A protein surface that mixes methionines and aromatic rings with glycine- and serine-rich loops poses a twofold chemical problem. A binder has to cover the nonpolar side chains while replacing the hydrogen bonds that exposed backbone would otherwise make with water. The surface considered here belonged to an FG-GAP repeat protein from Bacillota, possibly a single domain of it, and its partner was an 87-residue minibinder. All structures and all effects on binding were computational predictions, and none was measured.

Target sequence: MMLRTSKNLKKAAMALAVCATVFTVPTPISAAKPSTATVKRAYEKYASKKLLSKSKYPYGAYTLYDINRDGVPEMFFEYMSGARSGFKIYTYKKKKVVSVKSSTGISCIYYNSGKKQICILTSSGASDNTYTCYKLSGKKLKKVVQYKSVSSGSGMKFYKNKTKISGNQYMSYVGTFDNWNTVRAH

Starting binder sequence: MEEKEIGRSPNGRFVVSRISPRRFKARPVYSDDERFAVIIDLKLVEFNGKPYYFPKEARDARGNPVPSPIAHFPAPGSDRFLPARLR

Co-folded model of the target and the binder:
């Protein structure tokens, strides 16, 4: 059946056309996206007041990426915390800069616009590494998958989420990040 | 082998030098002070007939264990950082 819901669509379109004639204000109703310029200015103001203090966040800088490709870029603020990197991620929601994630011990953040994902690579302890991929929903990062390498005597154990995997599987999974962009504010 | 600076970590926050095939030094870009350097030792792990280098331990300038500031290391004879893959 090639007949789409066009009968309901035509009915809604006819009502929209009548409404457009009667209510000829084609104003986006309350759900309008902010302009990129508005978002960038909000980040610049927030960063200058809250983040770019050299005493609070040494070697701090930020860059922008639109994680979910919704036209609202996120701010990735990077700084040093002792001998470790720190990251703070913000989005713009309801006319405010809001926190998405803050963490230290981050070795790298990768970004893939096609997948609408980031991957955060963290180290815990001297030898353990974790790749965690996220999608952004509003101001929350939703975990997609996690890959771990964990020291075990003279060797390693590897995991995808909670499932033990082989070293070859692990290398195949994490090797895909060679094709992702590295988030760098400098 | 003498210490050889090989570049910046993938996030750009550390200057990385190779000391030996399995030993690296990472120093924060904001300071030349060697007291902020971290020494990272790797171990060789073989699976499916291929060798891979993984962090064994990392220590600060006083020898105290610390988390490694980097997770990717070049293979011996290479100056290129790669995600965990050293082939």
């Amino acid at each position: 059946m090639m007949l789409r819901t066009s009968k309901n669509l035509k009915k809604a379109a006819m009502a929209l056309a009548v409404c457009a004639t009667v209510f000829t204000v084609p104003t986006p109703i309350s759900a309008a996206k902010p302009s990129t310029a508005t978002v960038k200015r909000a980040y610049e103001k927030y960063a200058s007041k809250k983040l770019l203090s050299k005493s609070k966040y040494p070697y701090g800088a930020y860059t922008l990426y639109d994680i979910n490709r919704d036209g609202v870029p996120e701010m990735f603020f990077e700084y040093m915390s002792g001998a470790r990197s720190g990251f703070k991620i913000y989005t713009y929601k309801k006319k405010k800069v809001v926190s998405v994630k803050s963490s230290t011990g981050i070795s790298c953040i990768y970004y893939n616009s096609g997948k609408k994902q980031i991957c955060i690579l963290t180290s815990s302890g001297a030898s353990d590494n974790t790749y965690t991929c996220y999608k952004l929903s509003g101001k929350k990062l939703k975990k997609v998958v996690q890959y771990k390498s964990v020291s075990s005597g003279s060797g390693m154990k590897f995991y995808k989420n909670k499932t033990k995997i082989s070293g070859n599987q692990y290398m195949s999974y994490v090797g895909t990040f060679d094709n992702w962009n590295t988030v760098r504010a400098h | 082998m003498e210490e050889k600076e090989i570049g910046r970590s993938p996030n750009g926050r550390f200057v990385v030098s190779r000391i030996s095939p399995r030993r690296f030094k990472a120093r924060p870009v904001y300071s030349d002070d060697e007291r902020f350097a971290v020494i990272i030792d790797l171990k060789l792990v073989e699976f499916n007939g291929k060798p891979y280098y993984f962090p064994k331990e990392a220590r600060d300038a006083r020898g105290n264990p610390v988390p490694s500031p980097i997770a990717h290391f070049p293979a011996p004879g290479s100056d290129r950082f790669l995600p965990a893959r050293l082939r």

In the starting model, the binder's Arg13 formed a salt bridge with target Glu78, while its Phe14, Pro28 and Tyr30 gathered around target Met80. Elsewhere, the binder's Phe47, Tyr52 and Phe54 lay against a patch formed by target Met156, Phe158 and Met171. Each candidate was made from the working design, the best up to that point, and compared with it. Replacements always refer to the binder.

The first candidate changed Val38 to Ile in strand 4 and Ser68 to Val in a loop. Under these replacements, predicted binding was far worse. Ile38 touched target Ala83 as valine had, and Val68 rested on target Ala126 and made a backbone hydrogen bond to target Ser107. However, binder Arg13 and Lys43 lost hydrogen bonds to the target backbone. The added bulk may have shifted the binder, though neither replacement could be singled out. The starting sequence remained the working design.

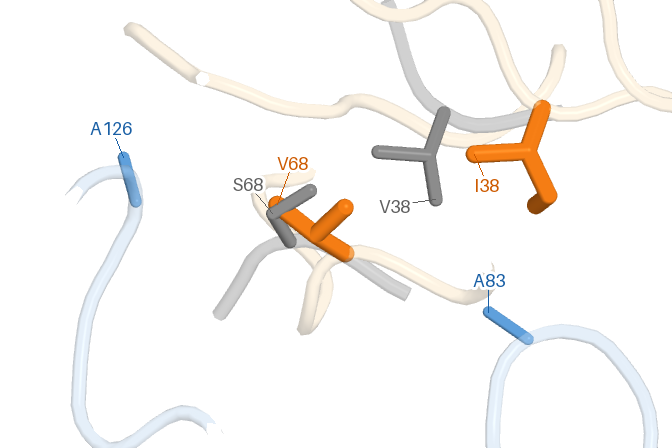
Ser68 to Val and Val38 to Ile near target Ala83 and Ala126, with old side chains in gray, new ones in orange and target residues in blue. Throughout, dashed lines are the polar contacts of just the one model drawn; the discussion ignores those that don't recur across predictions.

Phe81 to Lys, in a loop, improved predicted engagement of the target. Neither side chain made steady contact with it. Elsewhere, binder Pro10 gained contact with target Cys108, and binder Phe54 and His72 with target Met171, while a few contacts lapsed, including the hydrogen bond from binder Arg13 to target His186. Lysine generally suits a solvent-facing position better than phenylalanine, but any benefit here appeared indirect. Lys81 was carried into the working design.

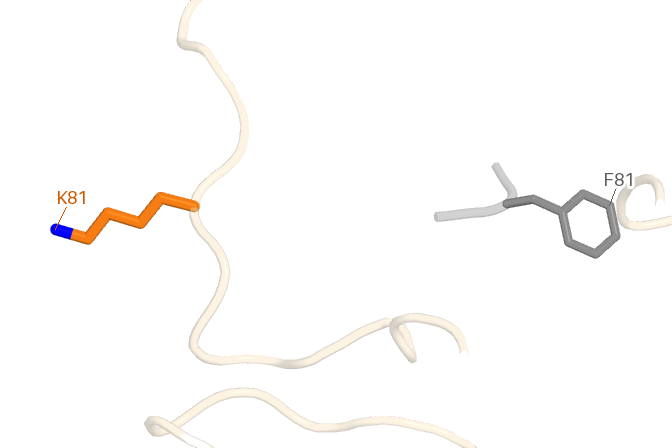
Phe81 to Lys, with the old binder laid onto the new pose and no target residue near enough to draw.

With Phe14 to Ser in strand 2 and Pro67 to Phe in a loop, the modelled interface was less stable. Phe14 had covered target Met80, Ala83 and Ile106, whereas serine only grazed Met80. Phe67 extended proline's contact with target Ser123 to Gly105, Ile106 and Ser124. The new ring may have failed to repay the lost nonpolar cover, or the loop may have needed proline's rigidity. The pair was dropped.

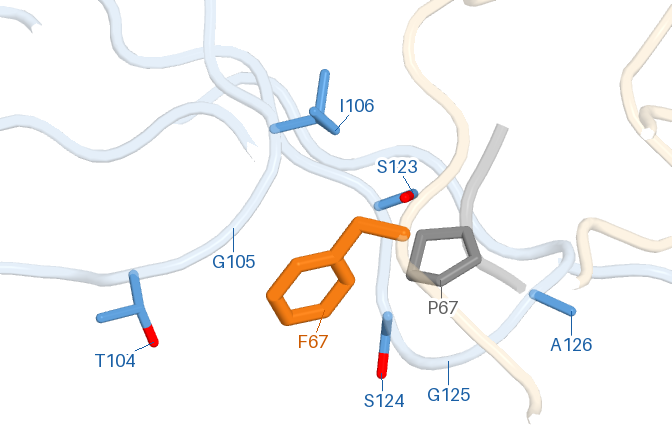
Pro67 to Phe beside target Gly105, Ile106, Ser123 and Ser124.

For the loop replacements Tyr30 to Asp and Pro67 to Leu, predicted affinity was severely compromised. The binder could not be placed reliably, so no new contacts could be read. Tyr30 had lain against target Tyr59 and Met80 and hydrogen-bonded to the backbone of target Gly82, and Pro67 had touched target Ser123. A short, charged aspartate would be a poor substitute for a ring on that surface, although leucine may have shared the cost. Neither was kept.

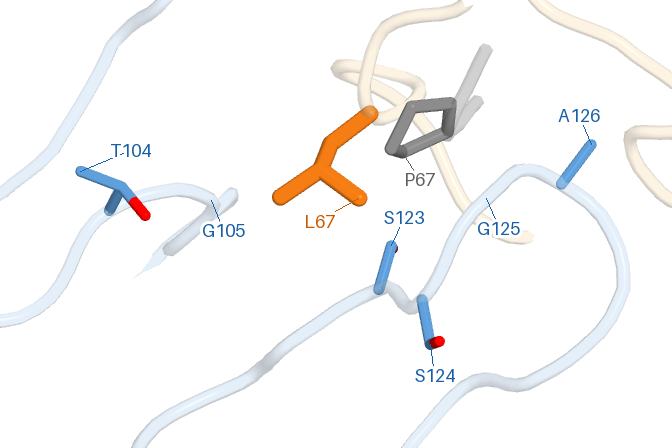
Pro67 to Leu near the target loop residues Ser124, Gly125 and Ala126.

Changing Tyr30 to His together with Phe47 to Ser, in strand 4, weakened computed binding. His30 still reached target Tyr59 but lost Met80 and the hydrogen bond to Gly82. Ser47 hydrogen-bonded to the backbone of target Asn168, giving up phenylalanine's packing on target Phe158, Gly167 and Met171. A new polar contact apparently could not offset the loss of nonpolar cover at both patches. The working design stood.

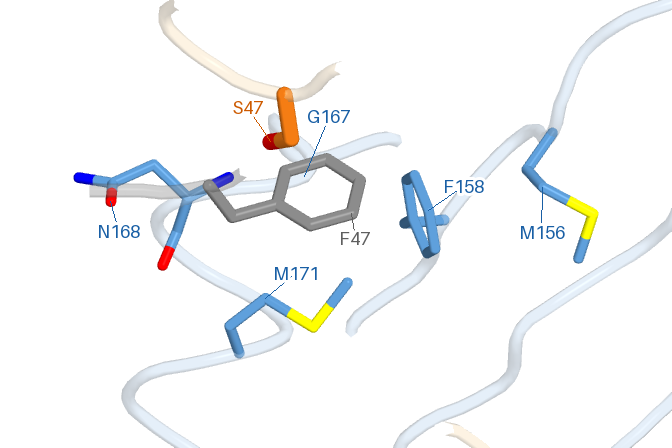
Phe47 to Ser among target Phe158, Gly167, Asn168 and Met171.

Introducing Phe36 to Ile in a loop and Lys43 to Gln in strand 4 left predicted binding about the same. Isoleucine preserved the contact with target Gly82. Glutamine stayed against target Met156, as lysine had, and added a hydrogen bond to target Ser151. The similar packing was consistent with the similar result, though opposing effects could have cancelled. The candidate was not adopted.

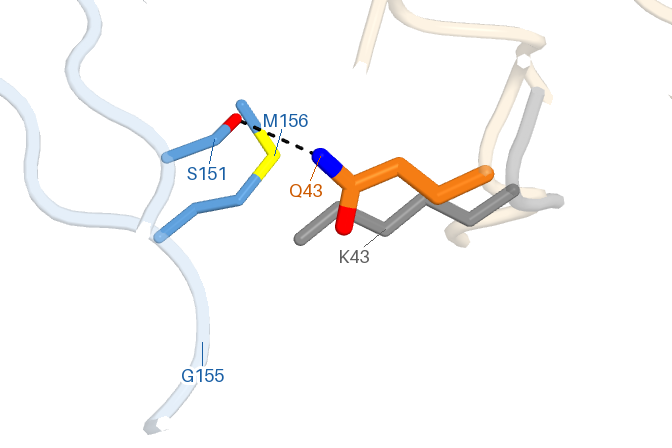
Lys43 to Gln beside target Ser151, Gly155 and Met156.

Under Phe54 to Ile and Lys56 to Tyr, both in strand 5, binding was predicted to be far worse. Phe54 had spanned target Met156, Phe158 and Met171, but isoleucine reached only Met156, and binder Lys43 lost its contact with that methionine. Tyr56, like lysine, merely brushed target Ala126 and Ser127. The shrunken coverage made position 54 the likelier cause, since a branched side chain lacks the reach of a ring, but it was not tested alone. Both replacements were discarded.

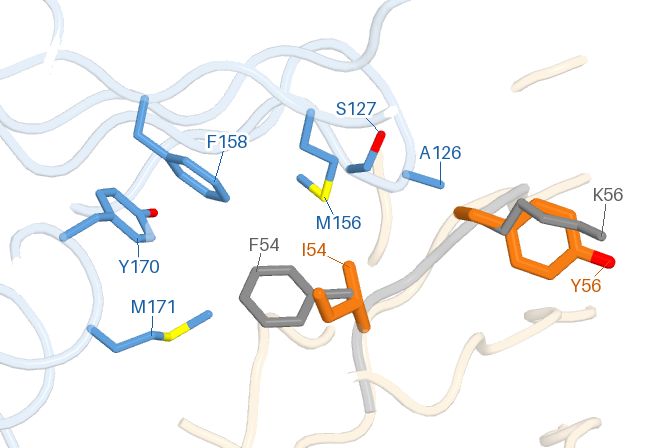
Phe54 to Ile and Lys56 to Tyr near target Ala126, Ser127, Met156, Phe158 and Met171.

Phe47 to Tyr gave predicted engagement comparable to that of the working design. The ring still lay on target Phe158, Gly167 and Met171, and now touched Asn168 as well. The site thus seemed to have room for a hydroxyl group without rewarding it. Phenylalanine was retained.

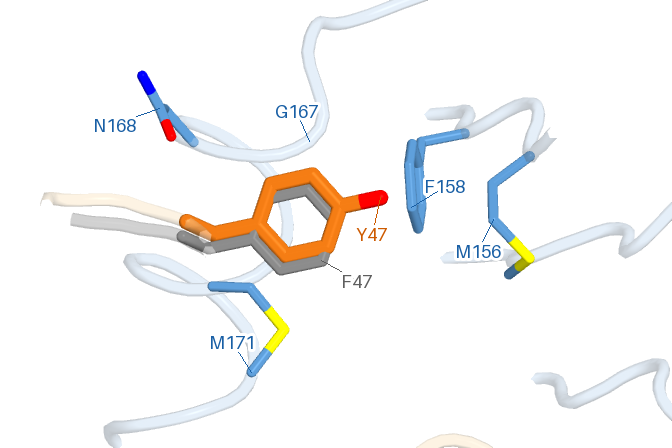
Phe47 to Tyr among target Phe158, Gly167, Asn168 and Met171.

After Pro10 to Lys in a loop and Phe47 to Trp, the interface was predicted to be less stable. Lys10 kept the contact with target Cys108, reached Tyr110 and made a backbone hydrogen bond to target Arg184. Trp47 added target Met156 to its neighbours. Binder Arg13, meanwhile, lost its hydrogen bond to the backbone of target Tyr59. These contacts did not clearly explain the decline, which might have reflected a looser loop or an oversized ring. The pair was set aside.

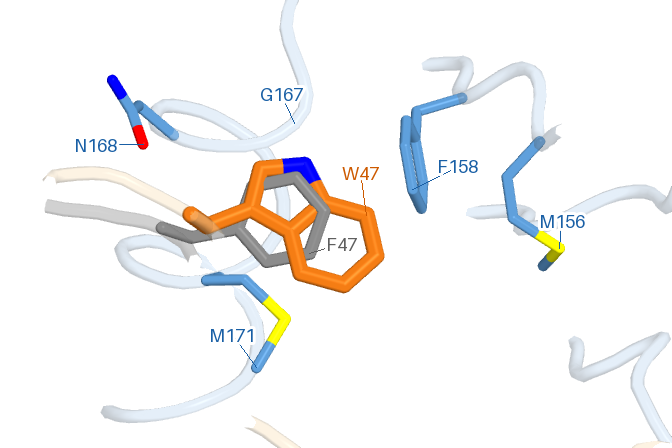
Phe47 to Trp among target Met156, Phe158, Gly167 and Met171.

Combining the loop replacement Asn11 to Asp with Tyr30 to Asp sharply lowered predicted affinity. No dependable binding arrangement emerged. Asn11 had touched target Cys108 and hydrogen-bonded to the backbone of target Ser107, and aspartate lacks its side-chain hydrogen-bond donor. Still, Asp30 had now twice accompanied such a result, which cast suspicion on the loss of the tyrosine and left the effect of Asp11 unresolved. The working design was unchanged.

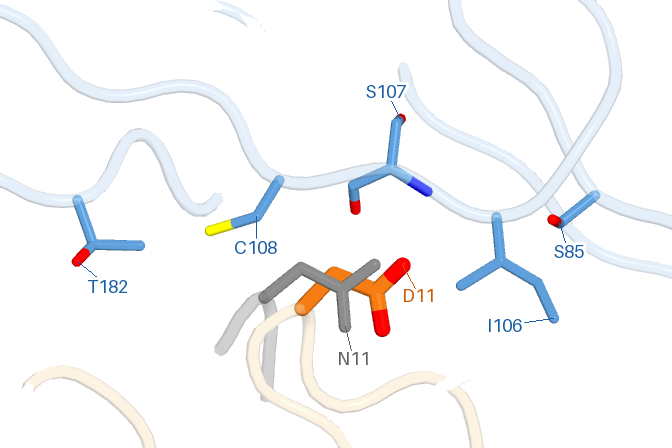
Asn11 to Asp near target Ser85, Ser107 and Cys108.

Changing Val66 to Tyr and Asp79 to Ser, both in loops, strengthened computed binding. Valine had only skimmed target Gly125 and Ala126. Tyrosine lay against target Ala83 and Ile106 and hydrogen-bonded to the Ala83 backbone, serving both the nonpolar and the polar character of that surface. Binder Val29 and Tyr30 also gained contacts with target Tyr59 and Pro58, respectively, although binder Arg13 lost its bond to the Tyr59 backbone. Position 79 had no steady contact before or after, so Tyr66 offered the more direct explanation, though it was not isolated. Both replacements entered the working design.

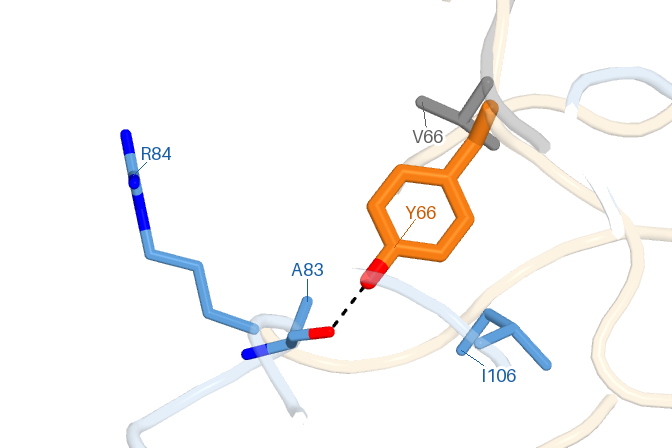
Val66 to Tyr beside target Ala83, Arg84 and Ile106.

Introducing Phe36 to Asp with Lys43 to Gln greatly lowered predicted binding. Aspartate scarcely reached target Gly82, on which phenylalanine had rested. Gln43 bonded to target Ser151 but lost Met156, and the recently gained contacts of binder Val29 and Tyr30 disappeared. A carboxylate beside the target's Gly82 loop plausibly offered less packing and was costlier to strip of water. The candidate was rejected.

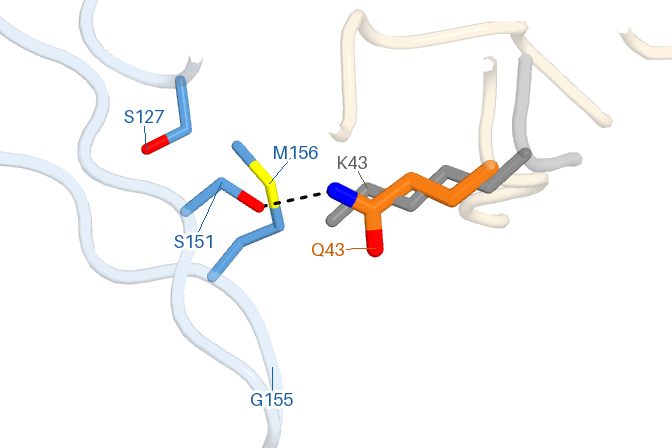
Lys43 to Gln near target Ser127, Ser151 and Met156.

Under Lys43 to Gln alone, predicted binding was worse. Glutamine touched target Met156 and hydrogen-bonded to Ser151, yet binder Val29 again lost target Tyr59, and binder Tyr30 lost target Pro58 while gaining packing on Gly82. The same replacement had been tolerated alongside Ile36 in an earlier working design, so its cost seemed to depend on context. The milder decline also suggested that Asp36 had added harm of its own. Lysine stayed.

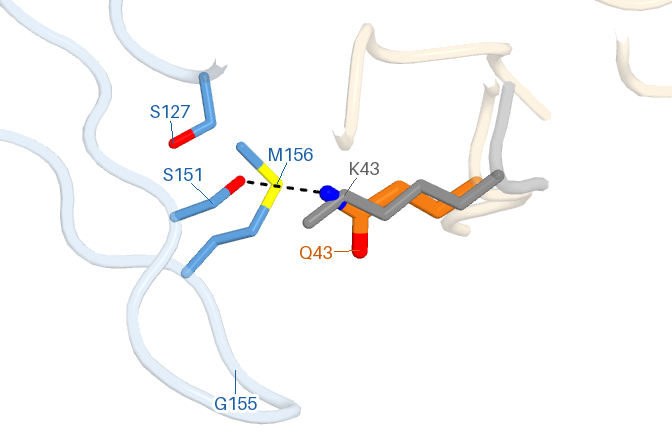
Lys43 to Gln beside target Ser151, Gly155 and Met156.

Pairing Val15 to Arg, in strand 2, with Lys43 to Gln markedly reduced predicted engagement. Neither residue at position 15 had steady contact with the target, and Gln43 now had none either. Binder Val29 and Tyr30 lost the same contacts as before, and binder Asn48 lost a hydrogen bond to the backbone of target Asn168. Since the decline exceeded that of Gln43 alone, arginine may have disturbed the binder's own sheet, where valine is generally well suited. Neither was retained.

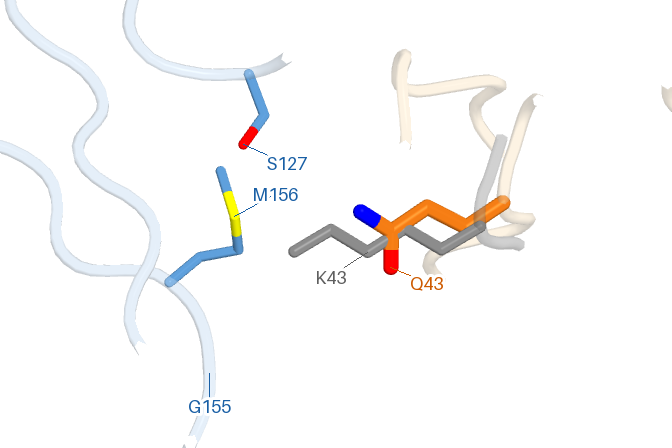
Lys43 to Gln near target Ser127, Gly155 and Met156.

After Tyr30 to Ile, the computed interface was less stable. Isoleucine still packed against target Tyr59 and Met80, but it lost Pro58 and could not supply the hydrogen bond to Gly82. Neighbouring binder Val29 also lost target Tyr59. Taken with the histidine and aspartate candidates, this isolated change suggested that the position needed tyrosine's combination of a broad ring and a polar tip. Tyrosine was kept.

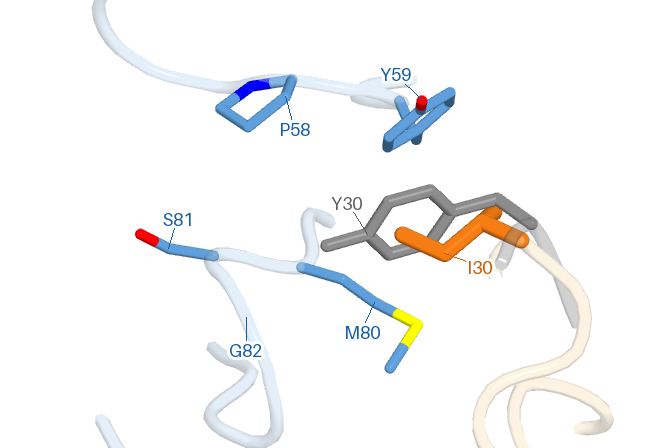
Tyr30 to Ile among target Pro58, Tyr59, Met80 and Gly82.

For Arg8 to Val in strand 1 and His72 to Tyr in a loop, predicted affinity was heavily compromised. Arg8 had made no steady contact, and valine only grazed target Arg184. Tyr72 kept target Met171 and added Val174, while binder Arg80 gained a salt bridge to target Asp178. Against these gains, binder Tyr30 lost target Pro58 and binder Asn48 lost a hydrogen bond to target Asn168. The contacts did not account for so large a decline, and the pair was dropped.

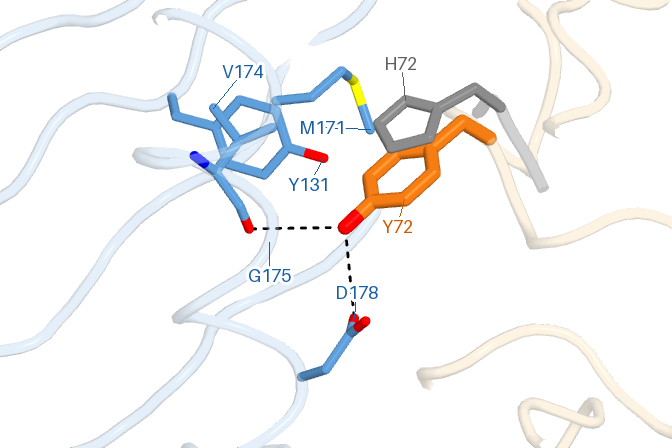
His72 to Tyr near target Tyr131, Met171, Val174 and Asp178.

Changing Pro69 to Ile, in a loop, drastically weakened predicted binding. Proline had made only glancing contact with target Ile106, yet without it the binder found no reliable placement. Its importance probably lay in constraining the loop that presented binder Tyr66, Pro67 and Ser68 to the target. Proline was retained.

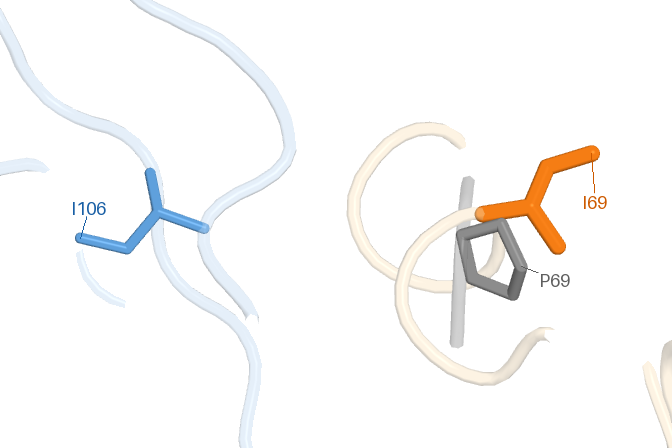
Pro69 to Ile beside target Ile106.

The best design overall therefore carried Val66 to Tyr, Asp79 to Ser and Phe81 to Lys. It was predicted to bind far better than the starting design, and its interface was modelled with confidence.

Final binder sequence: MEEKEIGRSPNGRFVVSRISPRRFKARPVYSDDERFAVIIDLKLVEFNGKPYYFPKEARDARGNPYPSPIAHFPAPGSSRKLPARLR

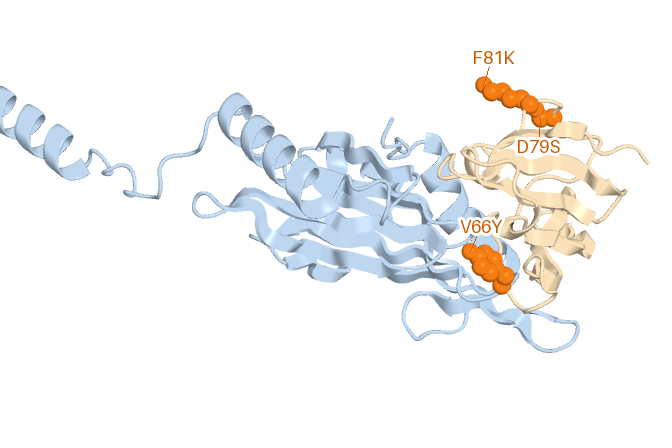
The final complex, with the target in pale blue, the binder in pale orange and side chains that differ from the start as orange spheres.

For this target, the predictions favored aromatic cover over two nonpolar regions. Around target Tyr59, Met80 and Ile106, they favored binder Phe14 and the tyrosines at positions 30 and 66, which both packed and hydrogen-bonded to the backbone of the target's Gly82–Ala83 loop. Over target Met156, Phe158 and Met171, they favored phenylalanine at binder position 54 and phenylalanine or tyrosine at 47. Binder Asn11 and Arg13 supplied polar anchors to target Ser107 and Glu78, although their individual worth was not established. The preferred binder also kept lysine at 43, a nonpolar residue at 36 and proline at 69, and had lysine at the noncontacting position 81.

The predictions argued against shrinking the interface rings, placing aspartate at binder positions 30 or 36, and replacing residues that appeared to hold the binder's shape, such as Pro69 and Val15. Many of these preferences came from paired replacements and remained tentative. Added bulk or an extra hydrogen bond was not favored for its own sake, particularly when established contacts elsewhere were lost.